The target was an Hpt domain-containing protein from Bradyrhizobium.

Target sequence: MKDVETFDKDVLRQLISELGPEDTAEVLRAFLDDTNRKIAVLDTACPDPVLVRQEAHSIKSSAGTFGFLTLSMLASEVEQYALCMSPEQLKKATLSLRKIIEETVDFARSVLLAANMEIE

Starting nanobody, numbered sequentially along the chain: QVQLQESGGGVVGPGGSLRLACAFSGRNFSKLNMAWFRQTPGEERDFVAAILSRLDVTSYGDFVEGRFTITRDNAKNTVNLQMNFLKPEDTADYYCAATYFVKGINDYDYWGQGTQVTVSS

Modelled complex:
């Protein structure tokens, strides 16, 4: 899971070829900030399953744009099952998603942005 | 290659209990999402329960109403469905399903052959 293609370089290379490295970095920073805001909205004692489904759908799509495969896949699972979870299970799901978001943000900042979007 | 084998079906009276098991053979059981579905003749499959490996959560269809519990045993590579307070309406073929990537709640890549559960007076 974490060891299998957590980041698809080909997707990001294509985006860089279309926008250039500086514009891609700006869009990436906006995505990271937006995704952090989304998880903060969901990080409550009693998450609303409809809201969780909506935000998970958005995260799935935007993470896929940058090639963050693990985040996109887990957001898809949350989207598909949010309405079938007890409150306790839904809270566990949002905490797990938060952890993957934090890992993705750390990777993007420490590897991608720190290297000025120069990927091999 | 993934293979799934169900066991534990049978006949029980109303209010009774059964425990279904699904044995997995293949690699990376710890990354596998597994689910139970049921089907009566002439009807579409109904989602019963899922255990989502990466999120570490479970989910259930509305009709379960707290009567069923899905669990995973990583040492035995099995997923179990404990079924309590069974009703005649629970009579169906029960299928184990698995996938590494969830595309939809009913869209699983691997399926067992099914085990019959009959709840009769």
């Amino acid at each position: 899971m974490k060891d299998v293609e957590t980041f698809d370089k080909d997707v990001l290379r294509q985006l860089i070829s279309e926008l250039g490295p500086e514009d891609t970095a700006e869009v990436l920073r906006a995505f990271l900030d937006d995704t952090n805001r989304k998880i903060a909205v969901l990080d409550t004692a009693c998450p609303d399953p409809v809201l969780v489904r909506q935000e998970a759908h958005s995260i799935k799509s935007s993470a896929g744009t940058f090639g963050f495969l693990t985040l996109s896949m887990l957001a898809s699972e949350v989207e598909q099952y949010a309405l079938c979870m007890s409150p306790e299970q839904l809270k566990k799901a949002t905490l797990s998603l938060r952890k993957i978001i934090e890992e993705t943000v750390d990777f993007a900042r420490s590897v991608l942005l720190a290297a000025n979007m120069e990927i091999e | 290659q993934v293979q799934l084998q169900e066991s534990g079906g049978g006949v029980v009276g109303p209010g009774g209990s059964l425990r279904l098991a699904c044995a997995f053979s293949g690699r990376n059981f710890s990354k596998l999402n597994m689910a139970w579905f049921r089907q009566t003749p002439g009807e579409e499959r109904d989602f019963v329960a899922a255990i989502l490996s990466r999120l570490d959560v479970t989910s259930y269809g509305d009709f379960v109403e707290g009567r069923f519990t899905i669990t995973r045993d990583n040492a035995k590579n099995t997923v179990n469905l404990q079924m309590n307070f069974l009703k005649p309406e629970d009579t169906a073929d029960y299928y184990c399903a698995a996938t590494y990537f969830v595309k939809g709640i009913n869209d699983y890549d691997y399926w067992g052959q099914g085990t019959q559960v009959t709840v009769s007076s």

All structures and changes in binding described here came from computation rather than experiment.

The first design combined p.Arg54Gly, p.Leu55Thr and p.Asp56Leu in the binder's CDR2: a far worse binder, by prediction. In the starting template, Arg54 lay against target Leu74, and Leu55 against target Leu74, Glu77 and Val78, with a backbone hydrogen bond to Ser96. Asp56 held target Lys92 through a salt bridge and a backbone hydrogen bond. The variant could not be placed reliably, perhaps because it gave up both nonpolar surface and a charge pair.

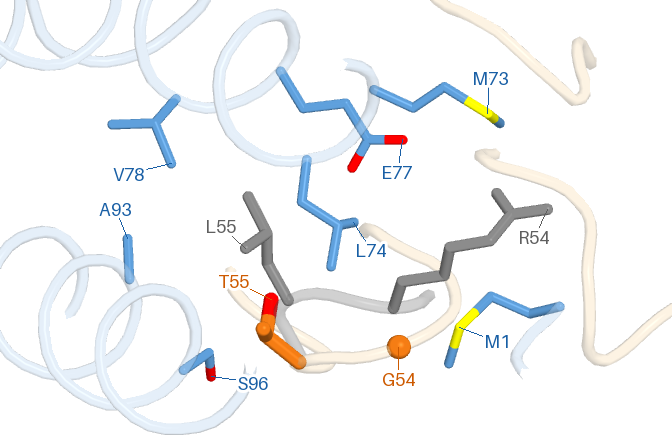
Binder p.Leu55Thr and p.Arg54Gly, overlaid on the template pose near target Leu74, Glu77 and Val78, with old side chains gray, new ones orange and target residues blue. Here and below, any dashes link polar atoms that lie close in one sampled model; the text follows the consensus of the predictions, so the two can differ.

When p.Arg54Asp and p.Gly104Gln were introduced, the prediction was much looser binding, with no dependable pose. A short carboxylate may have been a poor replacement for arginine's long aliphatic stem beside target Leu74. However, Gly104 in CDR3, which only grazed target Gln80, had changed too, so the cause remained open.

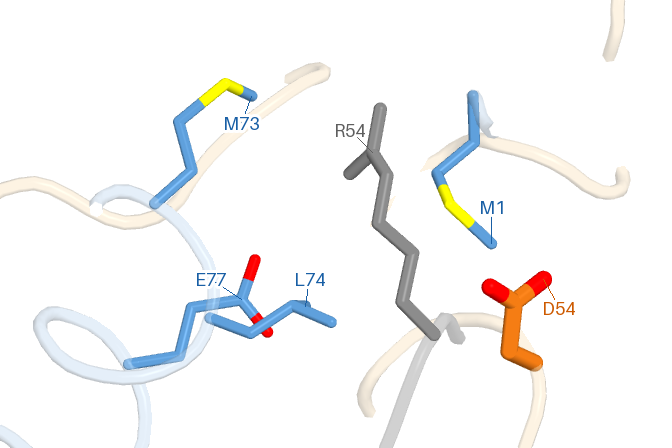
Binder p.Arg54Asp, overlaid on the template pose near target Met73, Leu74 and Glu77.

Next came p.Ala50Leu, p.Leu52Phe and p.Tyr108Ile, which together greatly worsened predicted binding and left the pose uncertain. All three template residues met target Tyr81: Ala50 and Leu52 of CDR2 by packing, and Tyr108 of CDR3 by a hydrogen bond. Larger side chains could have crowded the ring, while isoleucine had no hydroxyl to offer it.

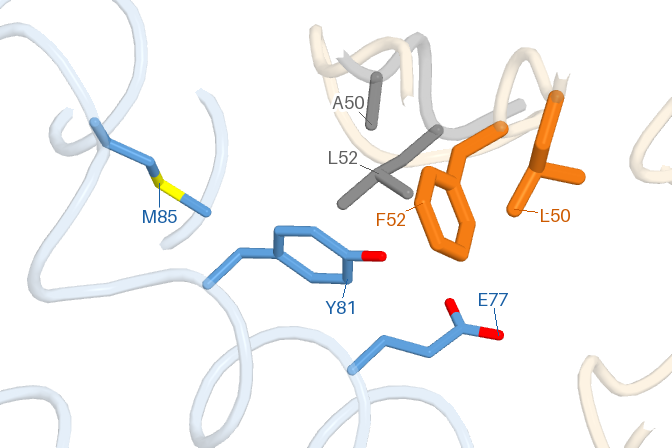
Binder p.Leu52Phe and p.Ala50Leu with target Glu77, Tyr81 and Met85.

All told, the p.Asn33Gly variant was predicted to bind the target more weakly. Asn33 in CDR1 had hydrogen-bonded to target Glu77, which glycine scarcely reached. Binder Leu52 gained contact with Glu77, and Phe101 with target Ser76. Binder Leu55 now rested against target Ser96, but lost its hydrogen bond there and its packing against Glu77 and Val78. The asparagine amide thus appeared both to satisfy the carboxylate and to help seat CDR2.

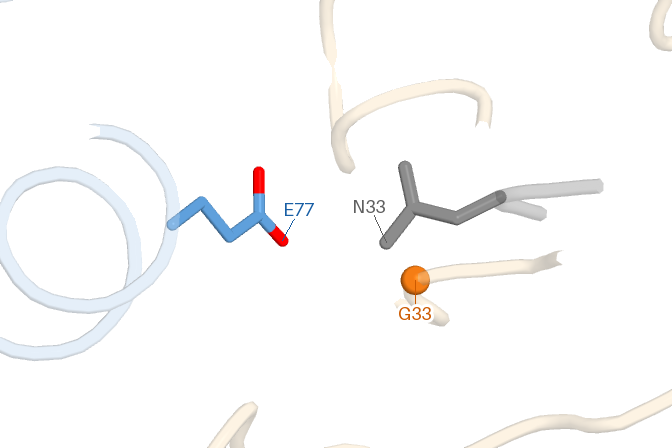
Binder p.Asn33Gly with target Glu77.

Pairing p.Lys31Leu with p.Ala50Phe gave a far worse predicted binder, whose position on the target was unresolved. Lys31 in CDR1 had no consistent partner in the template, whereas Ala50 touched target Tyr81. A phenyl ring may not have fitted where a methyl group sufficed, although the loss of the lysine could also have mattered.

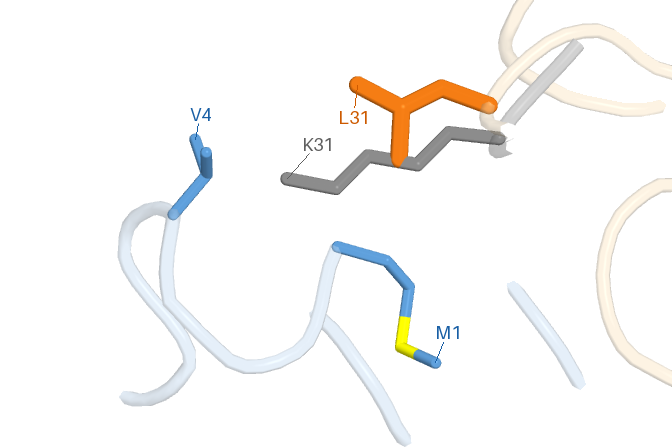
Binder p.Lys31Leu, overlaid on the template pose near target Met1 and Val4.

With p.Leu55Tyr alone, the modelled binding became much looser and no trustworthy pose emerged. Leucine had fitted against the helical surface formed by target Leu74, Glu77 and Val78. The longer, rigid tyrosine presumably matched that surface poorly, suggesting a site sensitive to side-chain shape.

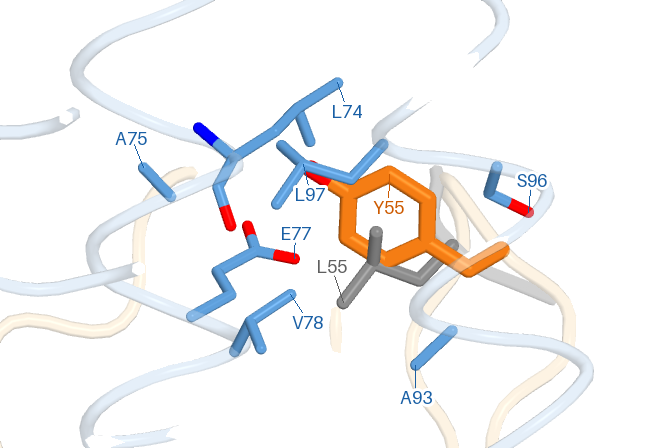
Binder p.Leu55Tyr, overlaid on the template pose near target Leu74, Glu77, Val78 and Ser96.

Another design carried p.Leu52Ile, p.Arg54Asp and p.Ile105Tyr, which sharply reduced predicted binding. Leu52 and the CDR3 residue Ile105 had both flanked target Tyr81, and Arg54 had covered target Leu74. Altered branching, added bulk or the negative charge might each have disturbed these contacts, but without a reliable pose they could not be distinguished.

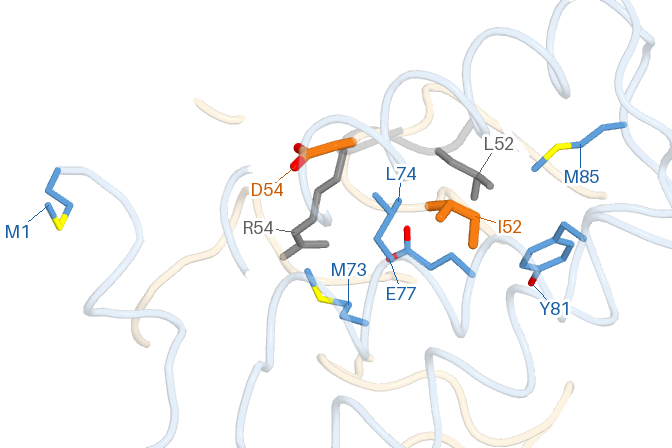
Binder p.Leu52Ile and p.Arg54Asp with target Leu74, Glu77, Tyr81 and Met85.

The p.Phe101Trp variant was computed to bind more strongly, and it became the template. This CDR3 position rested against target Met73 both before and after the substitution. No new partner explained the gain, but the broader indole plausibly covered more of the methionine, whose flexible, sulfur-containing side chain associates well with aromatic rings.

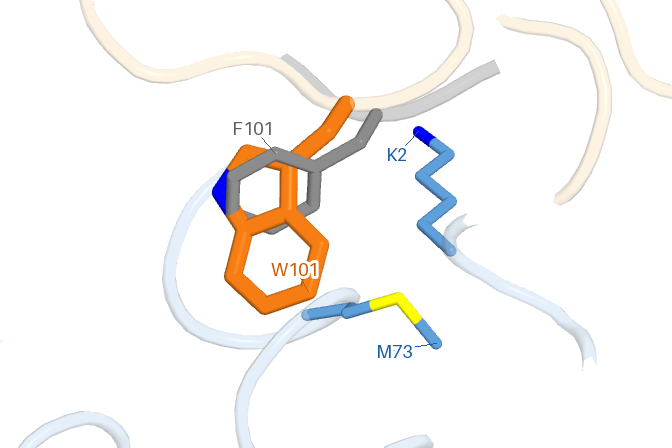
Binder p.Phe101Trp with target Lys2 and Met73.

The substitutions p.Asn28Thr, p.Asn33Tyr and p.Ile105Met yielded a far worse binder in the prediction, with no settled pose. Asn28 in CDR1 had no regular contact, but Asn33 had bonded to target Glu77. Ile105 had lain against target Tyr81 and made a backbone hydrogen bond to Gln80. Tyrosine was probably too long to reproduce the asparagine's bond, though the more flexible methionine may have contributed.

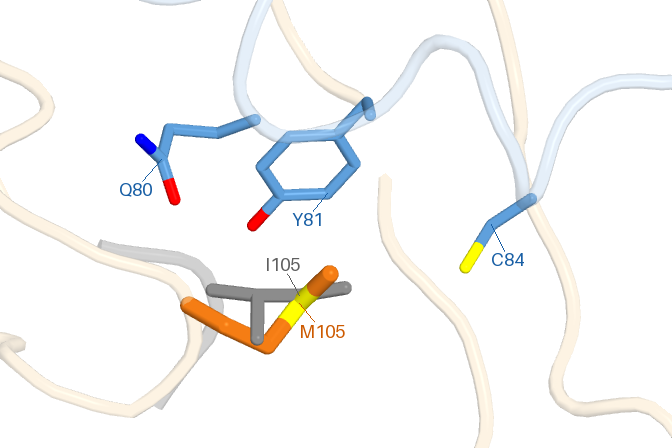
Binder p.Ile105Met, overlaid on the template pose near target Gln80, Tyr81 and Cys84.

On introducing p.Leu55Asp and p.Asp56Asn, much looser binding was predicted, and the complex could not be modelled with confidence. The former put a carboxylate where leucine had met target Leu74, Val78 and the acidic Glu77. The latter removed the charge that paired with target Lys92. Either could have been costly.

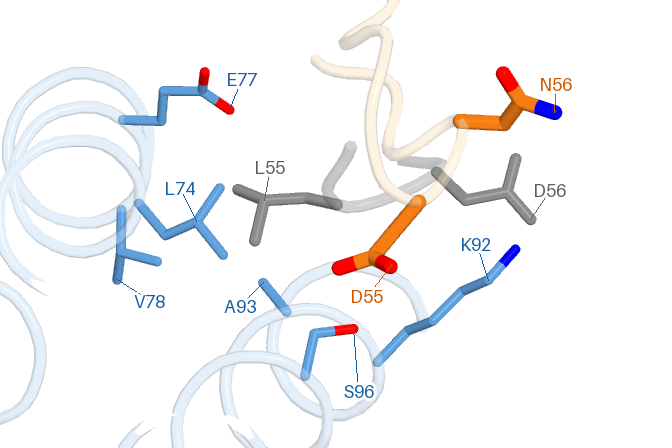
Binder p.Leu55Asp and p.Asp56Asn, overlaid on the template pose near target Leu74, Glu77, Val78 and Lys92.

The CDR2 pair p.Val57Ala and p.Thr58Asn improved predicted binding, and both were carried forward. Val57 had touched target Met85, Gln89, Lys92 and Ala93, whereas alanine retained only Ala93. Asn58 kept the threonine's backbone hydrogen bond to target Gln89. Elsewhere, binder Leu55 gained contact with Ala93, and binder Val102 lost its backbone bond to target Ser76. The smaller residue at 57 may have let the loop settle closer, but neither substitution was tested alone.

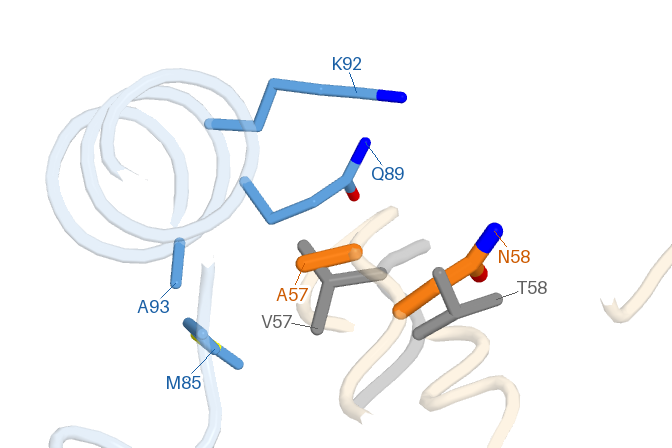
Binder p.Val57Ala and p.Thr58Asn with target Met85, Gln89, Lys92 and Ala93.

Taken together, p.Arg54Gly, p.Leu55Ile and p.Ser59Asp made a variant expected to bind far more weakly, with no credible placement. Glycine removed the side chain lying on target Leu74, and isoleucine reshaped the one spanning target Leu74, Glu77, Val78 and Ala93. Aspartate brought charge to where Ser59 had touched target Tyr81 and Cys84. Any of these might have unseated CDR2.

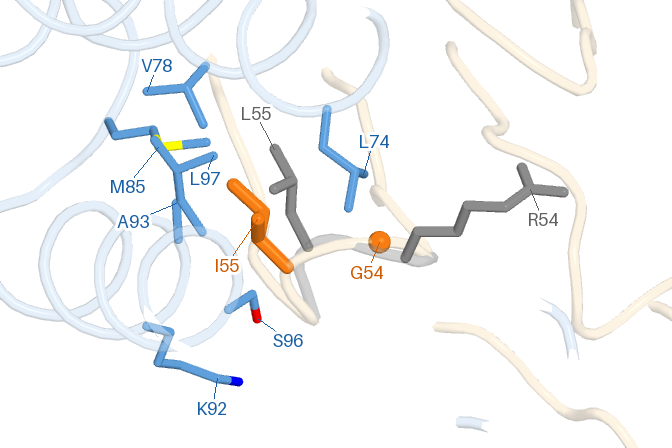
Binder p.Leu55Ile and p.Arg54Gly, overlaid on the template pose near target Leu74, Val78, Ala93 and Ser96.

Combining p.Leu52Pro with p.Arg54Asn produced a far worse predicted binder. The template residues had contacted target Tyr81 and Leu74, respectively, and the variant's pose was indeterminate. Proline could have distorted the CDR2 backbone, and both replacements offered less nonpolar reach.

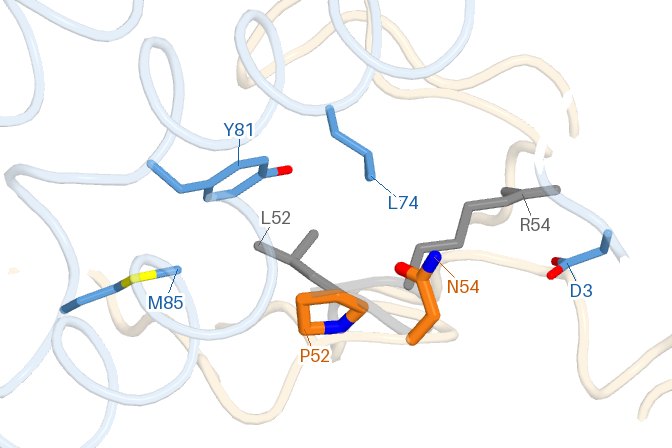
Binder p.Arg54Asn and p.Leu52Pro, overlaid on the template pose near target Leu74, Tyr81 and Met85.

When p.Trp101Phe and p.Gly104Asp were introduced, predicted binding held roughly steady, and the template was retained. Tryptophan had by now reached target Leu74 as well as Met73, while phenylalanine met only Met73. Asp104, like glycine, merely brushed target Gln80, and binder Ser59 gained a hydrogen bond to the backbone of target Cys84. Given the earlier advantage of tryptophan, a loss and a gain may have cancelled.

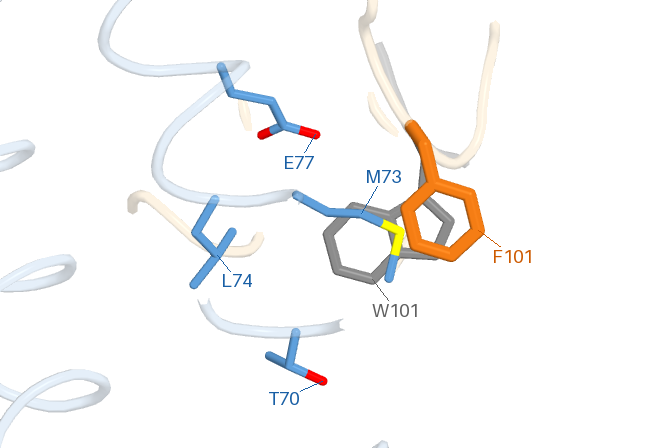
Binder p.Trp101Phe with target Thr70, Met73, Leu74 and Glu77.

A further design joined p.Leu55Phe and p.Gly104Thr, which greatly worsened modelled binding. Phenylalanine kept leucine's packing partners, but touched target Ser96 without the backbone hydrogen bond. Binder Asp56 lost its salt bridge to target Lys92, and binder Ala57 its contact with target Ala93. Thr104 remained only marginally in touch with target Gln80. The ring probably displaced the neighbouring part of CDR2, although an effect of the threonine was not excluded.

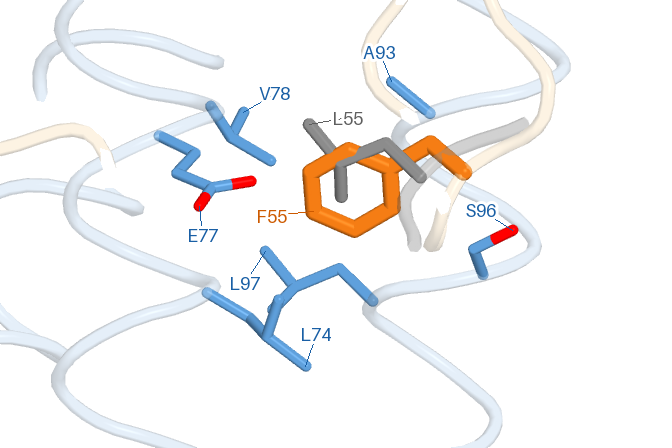
Binder p.Leu55Phe with target Leu74, Glu77, Val78, Ala93 and Ser96.

Overall, the variant bearing p.Asn28Thr, p.Phe29Ser and p.Gly104Asp was predicted to bind more strongly, and all three were kept. Neither CDR1 position contacted the target consistently before or after, and Asp104 still only skimmed target Gln80. Binder Trp101 gained contact with target Glu77. An indirect effect on loop conformation was possible, but the contacts did not reveal which substitution helped.

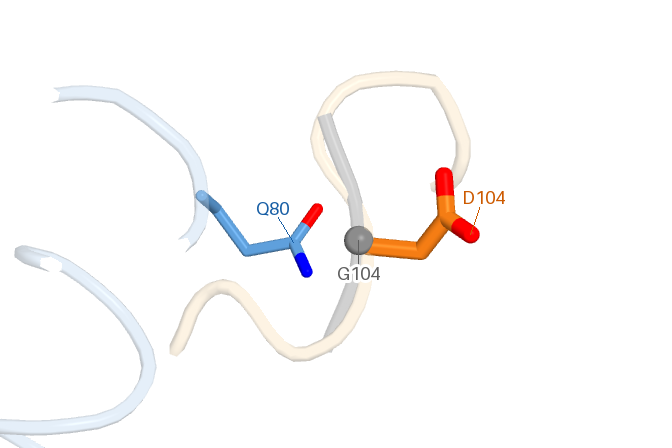
Binder p.Gly104Asp with target Gln80.

This design was the best overall, with a confidently modelled interface and far better predicted binding than the starting nanobody. It carried p.Asn28Thr, p.Phe29Ser, p.Val57Ala, p.Thr58Asn, p.Phe101Trp and p.Gly104Asp.

Final sequence: QVQLQESGGGVVGPGGSLRLACAFSGRTSSKLNMAWFRQTPGEERDFVAAILSRLDANSYGDFVEGRFTITRDNAKNTVNLQMNFLKPEDTADYYCAATYWVKDINDYDYWGQGTQVTVSS

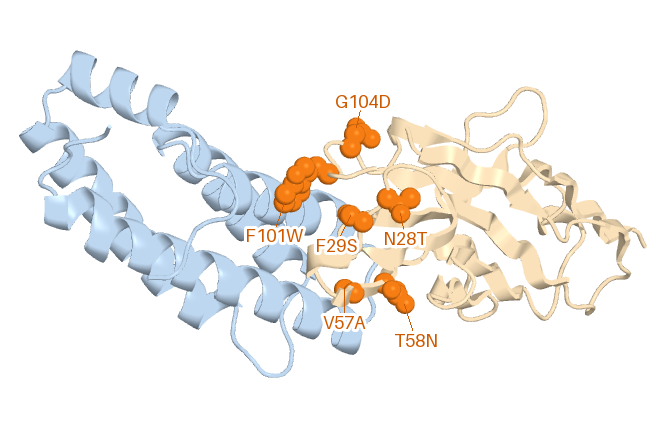
The final complex, with the target pale blue, the binder pale orange and side chains that differ from the start as orange spheres.

In sum, the predictions favored a binder that enclosed target Tyr81 with Phe47, Ala50, Leu52, Ser59, Val102 and Ile105, and hydrogen-bonded to it through Tyr108. They favored leucine at binder position 55, against target Leu74, Glu77, Val78 and Ala93, and a broad aromatic, preferably tryptophan, at 101, over target Met73. Small Ala57 was favored in combination with Asn58. The polar anchors of the final model included binder Asn33 with target Glu77, Asp56 with target Lys92 and Lys31 with target Glu5, alongside backbone bonds from binder Asn58 and Tyr60 to target Gln89 and Cys84.

The predictions most directly disfavored removing the side chain of binder Asn33 or placing tyrosine at 55. Every design that otherwise replaced Leu55, enlarged Ala50, shortened Arg54, neutralized Asp56, or altered Leu52 or Ile105 also fared much worse, though always with accompanying substitutions. The modelled gains came from preserving this closely fitted core and adjusting the residues around it.